The problem at this site on a Drosophilinae lysozyme was to cover a mixed surface, where aliphatic and aromatic side chains lay among acidic groups and small polar loop residues. A binder had to bury the greasy parts without leaving the polar ones short of partners. The structures and binding outcomes described here were all computed predictions, never measurements.

Target sequence: MFRLLVNLASLWLLLNCISSYEVANKPVTEDCLDCLCETMSGCNSSAICVNGACGIFRITWGYWVQAGQLTLSKDTALSDDAFTNCVNDPYCAANTVQNYMYKHGQDCNNDEVIDCLDFGALHKLGNLKCRDELPYIFQKVFQRCLKAKQRQAEETVTKLIEETST

Starting nanobody, numbered sequentially like the target: EVQLQESGGGLVQAGGSLRLSCAASGRTSSIKVMGWFRQAPGKEREFVAEIRIKGGETYYADSVKGRFTISRDNAKNTVYLQMNSLKPEDTAVYYCAASTSYFGPFDYWGQGTQVTVSS

The two are predicted to dock like this:
Amino acid sequence: MFRLLVNLASLWLLLNCISSYEVANKPVTEDCLDCLCETMSGCNSSAICVNGACGIFRITWGYWVQAGQLTLSKDTALSDDAFTNCVNDPYCAANTVQNYMYKHGQDCNNDEVIDCLDFGALHKLGNLKCRDELPYIFQKVFQRCLKAKQRQAEETVTKLIEETST
Amino acid sequence: EVQLQESGGGLVQAGGSLRLSCAASGRTSSIKVMGWFRQAPGKEREFVAEIRIKGGETYYADSVKGRFTISRDNAKNTVYLQMNSLKPEDTAVYYCAASTSYFGPFDYWGQGTQVTVSS
Repeated sequence: MFRLLVNLASLWLLLNCISSYEVANKPVTEDCLDCLCETMSGCNSSAICVNGACGIFRITWGYWVQAGQLTLSKDTALSDDAFTNCVNDPYCAANTVQNYMYKHGQDCNNDEVIDCLDFGALHKLGNLKCRDELPYIFQKVFQRCLKAKQRQAEETVTKLIEETST
Repeated sequence: EVQLQESGGGLVQAGGSLRLSCAASGRTSSIKVMGWFRQAPGKEREFVAEIRIKGGETYYADSVKGRFTISRDNAKNTVYLQMNSLKPEDTAVYYCAASTSYFGPFDYWGQGTQVTVSS
């Protein structure tokens, strides 16, 4: 009995760790989130609702519904302002983006990888049209941001190598 | 390269107040978020508060909401933590932190300042 209880508790912890390990919950990297908000709004926290799109990610009501209707802790999905309160909050909005990309993530550019380029297309064009051509300005700003993030990461690695090579 | 320097820590009686300061220097134009963390002996470092440099939005841990206020000096690359209604459980080393990313980790840390709240 004692050994069996320990084994069941260990299995329960492993199962919970496996189900709590949700690569699918947050498929979007922090650098990708930065570039999404930079491209959509300049990551401007004071951006409010314009033409039905709200917050630093310019999230619409339909997008929010498809992402599972996340709310701030003070709201429920039935609260009158649940949508706007969530998507105007940068962290609730970022989690809404994460859930959207978890549910609808797909290879939009036909390169056999699901990554930030696909998340950009999904975010801008929606899950049904993400294979369509991105608007030129969106693509230019988005890819420039991603390139700057990659250059910054490469500079960090170079500095670490130089410091360890002395 | 961002350097952070905390000041304002010390000993205070329960119910008292302290104001911490964090001065940023170096490549400060790249900073997107600044914040405060704390670490009590034998505990993991925990989030206290943050402020977004663009827009000025603030966020707090539940344990400090209504008692602590993070703010920023408009001109000085300095953030403050006003700590009111202090409790013995607020005793910790307080660290200033900065990020060059809106959603990324805090990469820059101060050396920490001790806050001790006596009963």

In the starting model, the binder's CDR2 spanned the target's G42–S45 loop and helical P90 and Y91, while CDR3 lay against the helix carrying D34. Each round made a replacement in the template, the best design up to that point.

Modeling suggested that, upon Y102G, the binder lost affinity for the target. This CDR3 tyrosine had rested against target D34, C37 and C43, with its backbone hydrogen-bonded to D34. The glycine variant could not be placed reliably, plausibly for want of the ring, and the template stood.

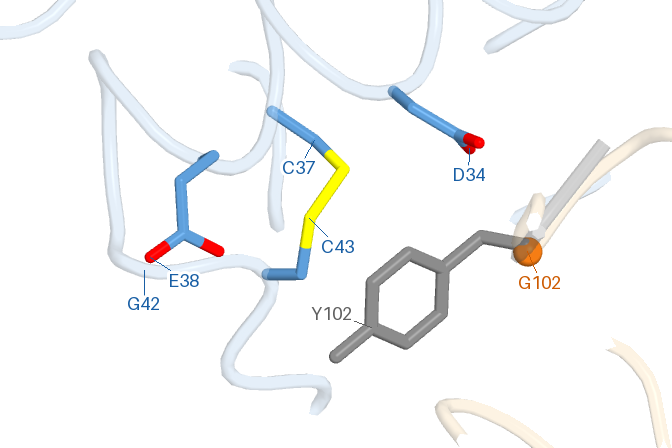
Y102G is shown near target D34, C37 and C43, with the old side chain gray, the new one orange and target residues blue. In every panel, a dashed line is a polar contact in that particular model; only those that persist from model to model count as bonds in the text.

R52W, in CDR2, was predicted to make a much tighter binder, and was carried forward. Arginine had touched target P90 and hydrogen-bonded to Y91. Tryptophan kept that bond and spread across S45, I56, P90 and Y91, so the broad indole probably buried more surface while still supplying a donor. Binder K54 and E57 also gained backbone hydrogen bonds to target S45, although binder S101 lost its bond to D34.

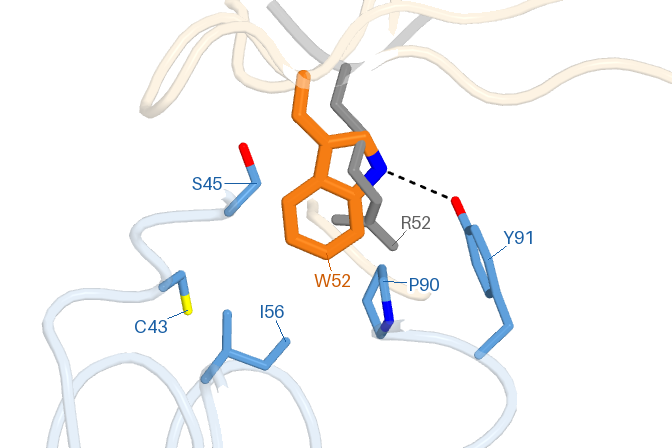
R52W is shown among target S45, I56, P90 and Y91.

Relative to the template, G104P made the predicted interaction far weaker, and was dropped. This CDR3 glycine had only grazed target E30 and D34, and the variant found no dependable orientation. The position may have needed glycine's small size or backbone freedom.

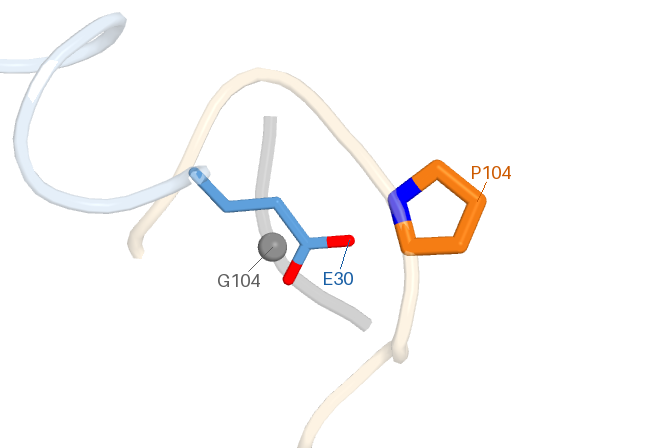
G104P is overlaid on the template's pose near target E30.

With G56S, computed binding went down sharply, so glycine stayed. Either residue at this CDR2 position merely brushed target S45, but binder K54 lost its packing against target G42. Serine perhaps disturbed the turn, though the contacts explained little of so large a loss.

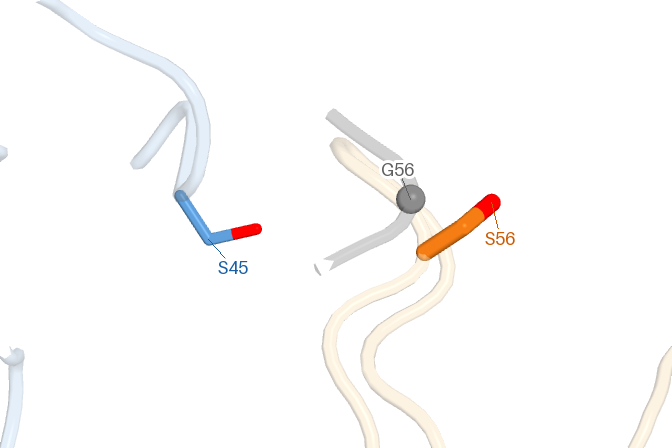
G56S is shown beside target S45.

V33I pushed predicted binding upward and entered the template. The CDR1 valine had made no consistent contact, whereas isoleucine just reached target Y91. Its extra carbon may have filled space at the edge of the interface, but so light a touch was an incomplete explanation.

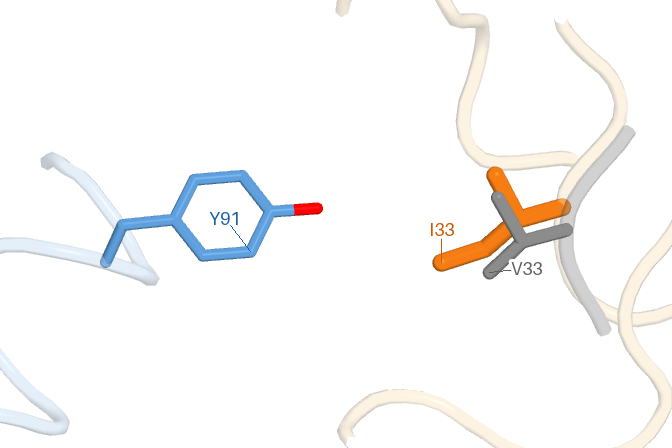
V33I is shown beside target Y91.

Upon Y102M, modeling indicated a large loss of affinity, and tyrosine was kept. No reliable complex emerged to show what replaced the contacts with target D34, C37 and C43. A flexible hydrophobic chain seemed a poor stand-in for a flat ring.

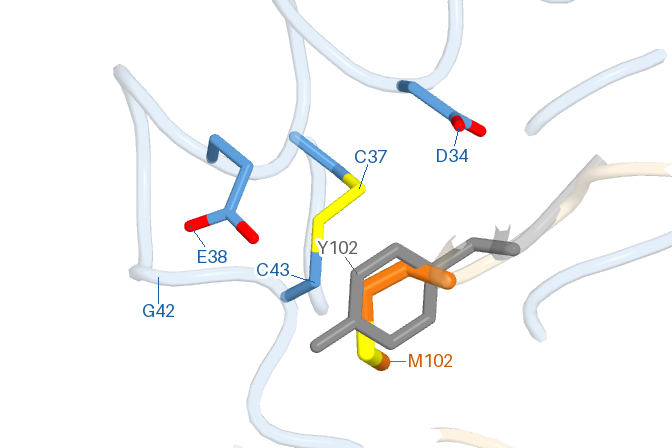
Y102M is overlaid on the template's pose near target D34, C37 and C43.

F103M likely made the binder much looser than the template, and was discarded. This CDR3 phenylalanine had nestled among target E30, L33, I56, F57, P90, Y91 and A94, its backbone bonded to D34. Methionine left the placement uncertain, suggesting that this largely nonpolar pocket selected for shape as well as greasiness.

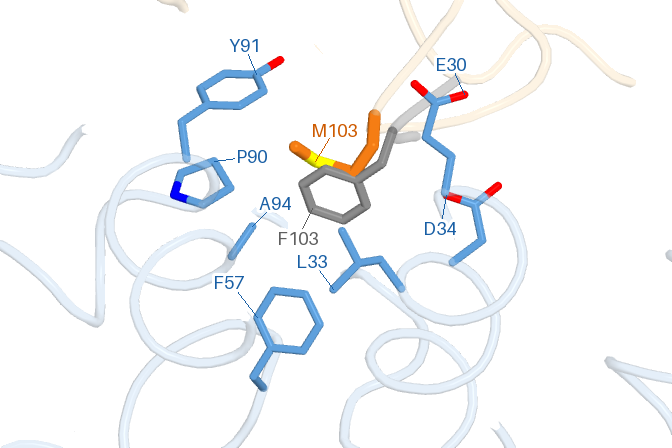
F103M is overlaid on the template's pose among target L33, F57, Y91 and A94.

Y102R made the modeled interaction far weaker and was not kept. Target D34 and E38 might have welcomed a positive charge, but the variant had no convincing binding mode. Charge apparently could not replace the tyrosine's fit against C37 and C43.

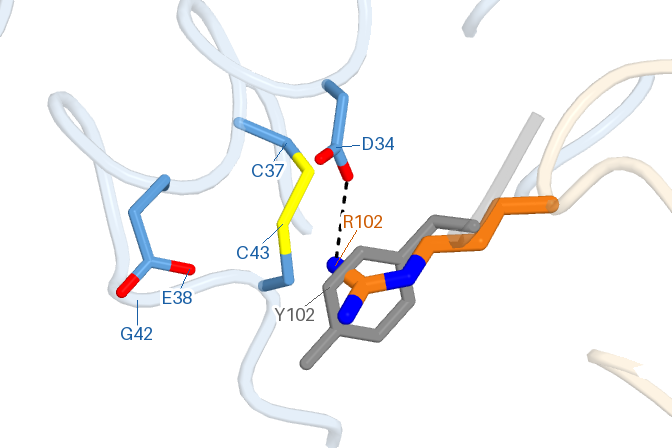
Y102R is shown near target D34, C37, E38 and C43.

For G104A, predicted binding fell steeply, leaving the template unchanged. Glycine's faint contact with target E30 and D34 gave way to an unresolved complex. That even a methyl group was so costly pointed to tight clearance, or to a backbone conformation that favored glycine.

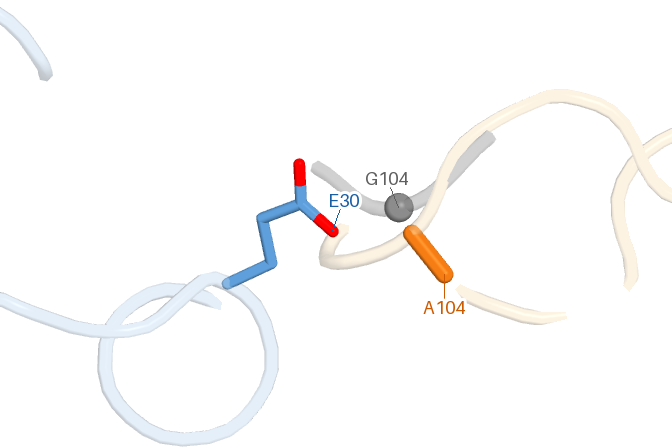
G104A is overlaid on the template's pose near target E30.

Y102F pushed computed binding downward and was set aside. Phenylalanine kept the backbone hydrogen bond to target D34 and still lay against D34 and C43, but traded C37 for E38. The ring thus seemed enough to hold the pose, while the hydroxyl may have tuned its seating or suited the acidic surroundings.

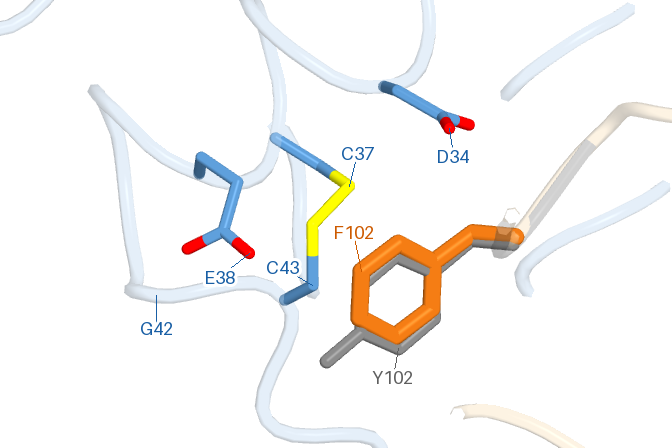
Y102F is shown near target D34, C37, E38 and C43.

Modeling suggested that Y102W cost the binder a great deal of affinity, so tyrosine remained. Where the phenol had fitted against target D34, C37 and C43, the indole gave no trustworthy arrangement. Aromaticity alone seemed insufficient, and the fused rings may have been too wide.

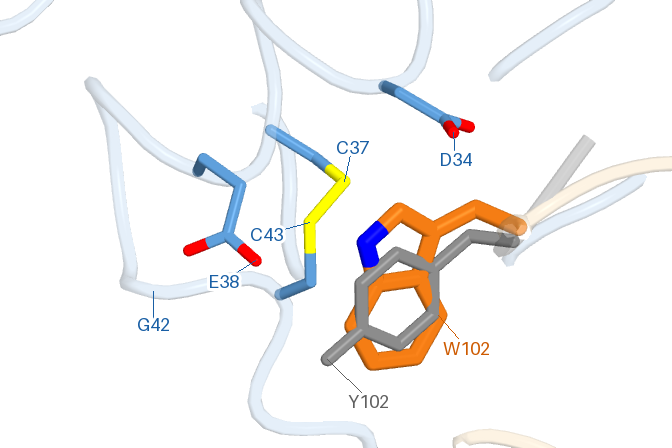
Y102W is overlaid on the template's pose near target D34, C37 and C43.

K54Q, in CDR2, was predicted to give a much looser binder and went no further. Lysine had hydrogen-bonded to the backbone of target G42, leaned on N44 and bonded to S45 through its own backbone. The variant could not be positioned with confidence, perhaps because glutamine lacked the reach and charge to engage G42.

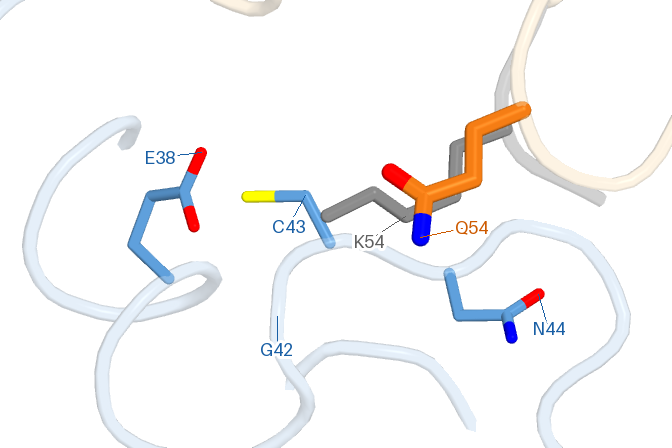
K54Q is overlaid on the template's pose near target G42, C43 and N44.

Against the template, F103L made the computed interaction far weaker, and was rejected. The fit among target L33, I56, F57 and Y91 gave way to an ill-defined complex. Leucine's shorter, branched side chain presumably could not fill the space as a flat ring had.

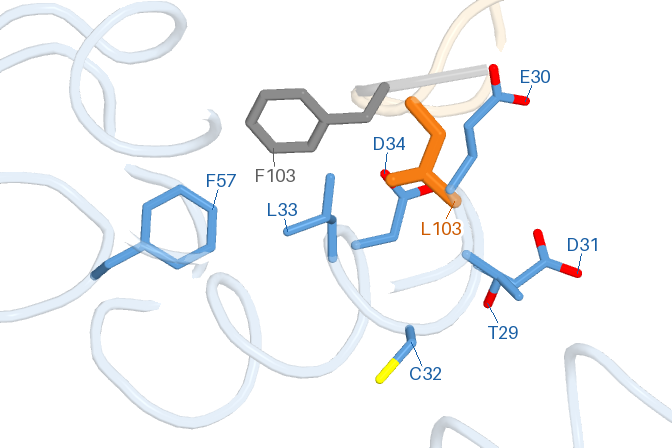
F103L is overlaid on the template's pose near target L33, D34 and F57.

With F103H, modeled binding dropped heavily, and phenylalanine was retained. Histidine offered the same pocket a flat ring, but a smaller and more polar one, and no secure placement resulted. Taken with methionine and leucine, this implied a need for size, planarity and nonpolar character together.

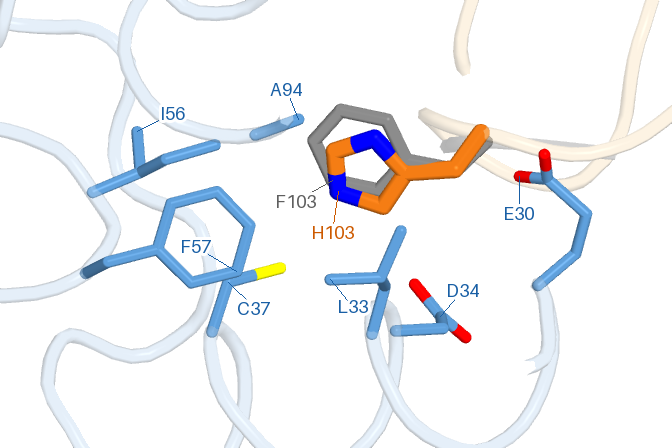
F103H is shown among target L33, I56, F57 and A94.

G55L drove predicted binding far downward and was left out. The CDR2 glycine had skimmed target N44, S45 and S46, and the leucine variant lacked a well-defined pose. A bulky side chain may have crowded that polar loop or strained the binder's turn.

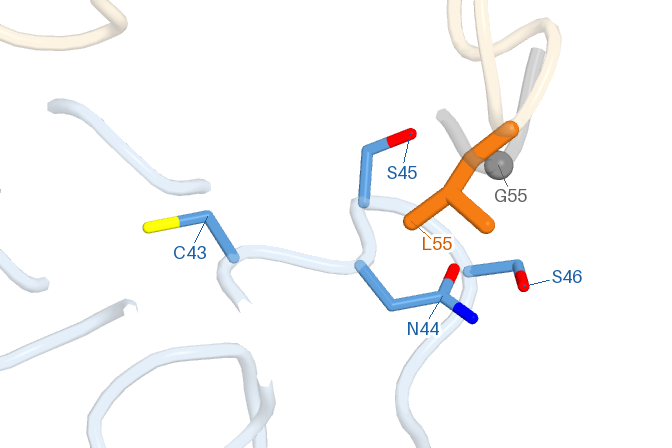
G55L is overlaid on the template's pose near target N44, S45 and S46.

Upon E57T, in CDR2, the binder gained affinity in the model, and this became the template. Glutamate had lain against target S45, bonding to it only through the binder's backbone. Threonine kept that bond and added side-chain hydrogen bonds to both the backbone and hydroxyl of S45, probably because its short reach suited so close a partner. Binder G56 now bonded to S45 and binder Y59 to D89, while Y59 and F103 lost contact with target P90.

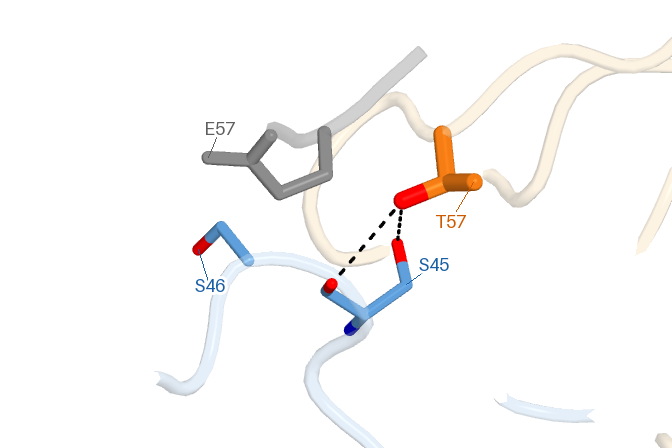
E57T is shown beside target S45 and S46.

G104Y likely made the binder far looser, and the template was unchanged. Glycine had only just reached target E30, and tyrosine yielded no credible complex. As with proline and alanine, the loop seemed unable to accommodate a side chain here.

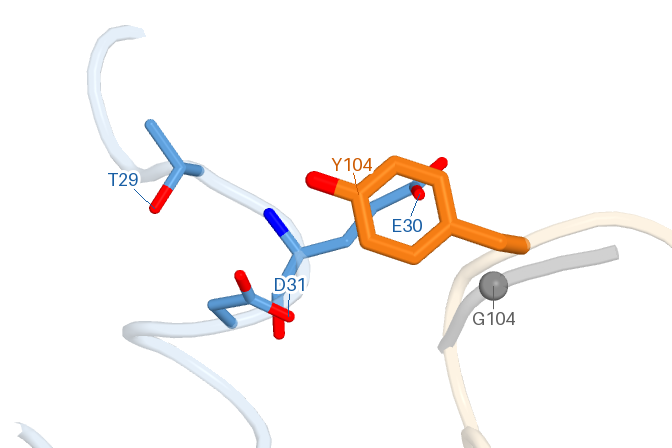
G104Y is overlaid on the template's pose near target T29, E30 and D31.

The best design carried V33I/R52W/E57T, with a confidently modeled interface and far stronger predicted binding than the start.

Final sequence: EVQLQESGGGLVQAGGSLRLSCAASGRTSSIKIMGWFRQAPGKEREFVAEIWIKGGTTYYADSVKGRFTISRDNAKNTVYLQMNSLKPEDTAVYYCAASTSYFGPFDYWGQGTQVTVSS

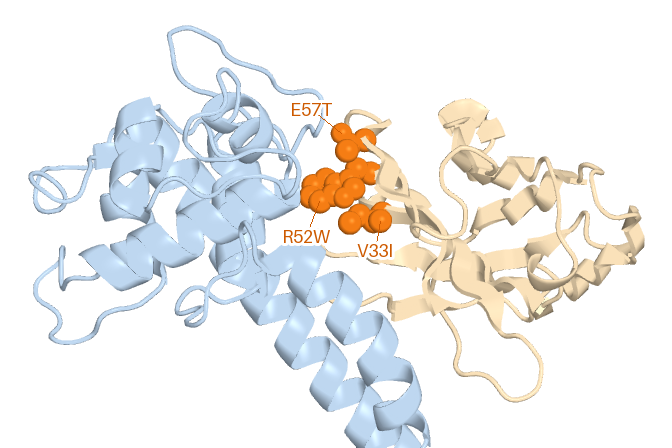
The final complex is shown with the target pale blue, the binder pale orange and the replaced side chains as orange spheres.

In CDR3, the predictions favored phenylalanine at binder position 103, filling the pocket of target L33, I56, F57, Y91 and A94, and tyrosine at 102, covering C37 and C43 and, in the final model, hydrogen-bonding to E38. Both held target D34 through their backbones. Around target Y91 they favored a broad, hydrogen-bonding tryptophan at 52 and isoleucine at 33, alongside binder E50 and Y59, which were never varied. The target's G42–S45 loop was best served by lysine at 54 and a short hydroxyl-bearing side chain, threonine, at 57.

The changes to avoid were any that altered the rings at 102 and 103, exchanged the lysine at 54 for a neutral amide, or added side chains at 55, 56 or 104. Those glycines had little direct contact with the target, yet every replacement tried there carried a large predicted cost.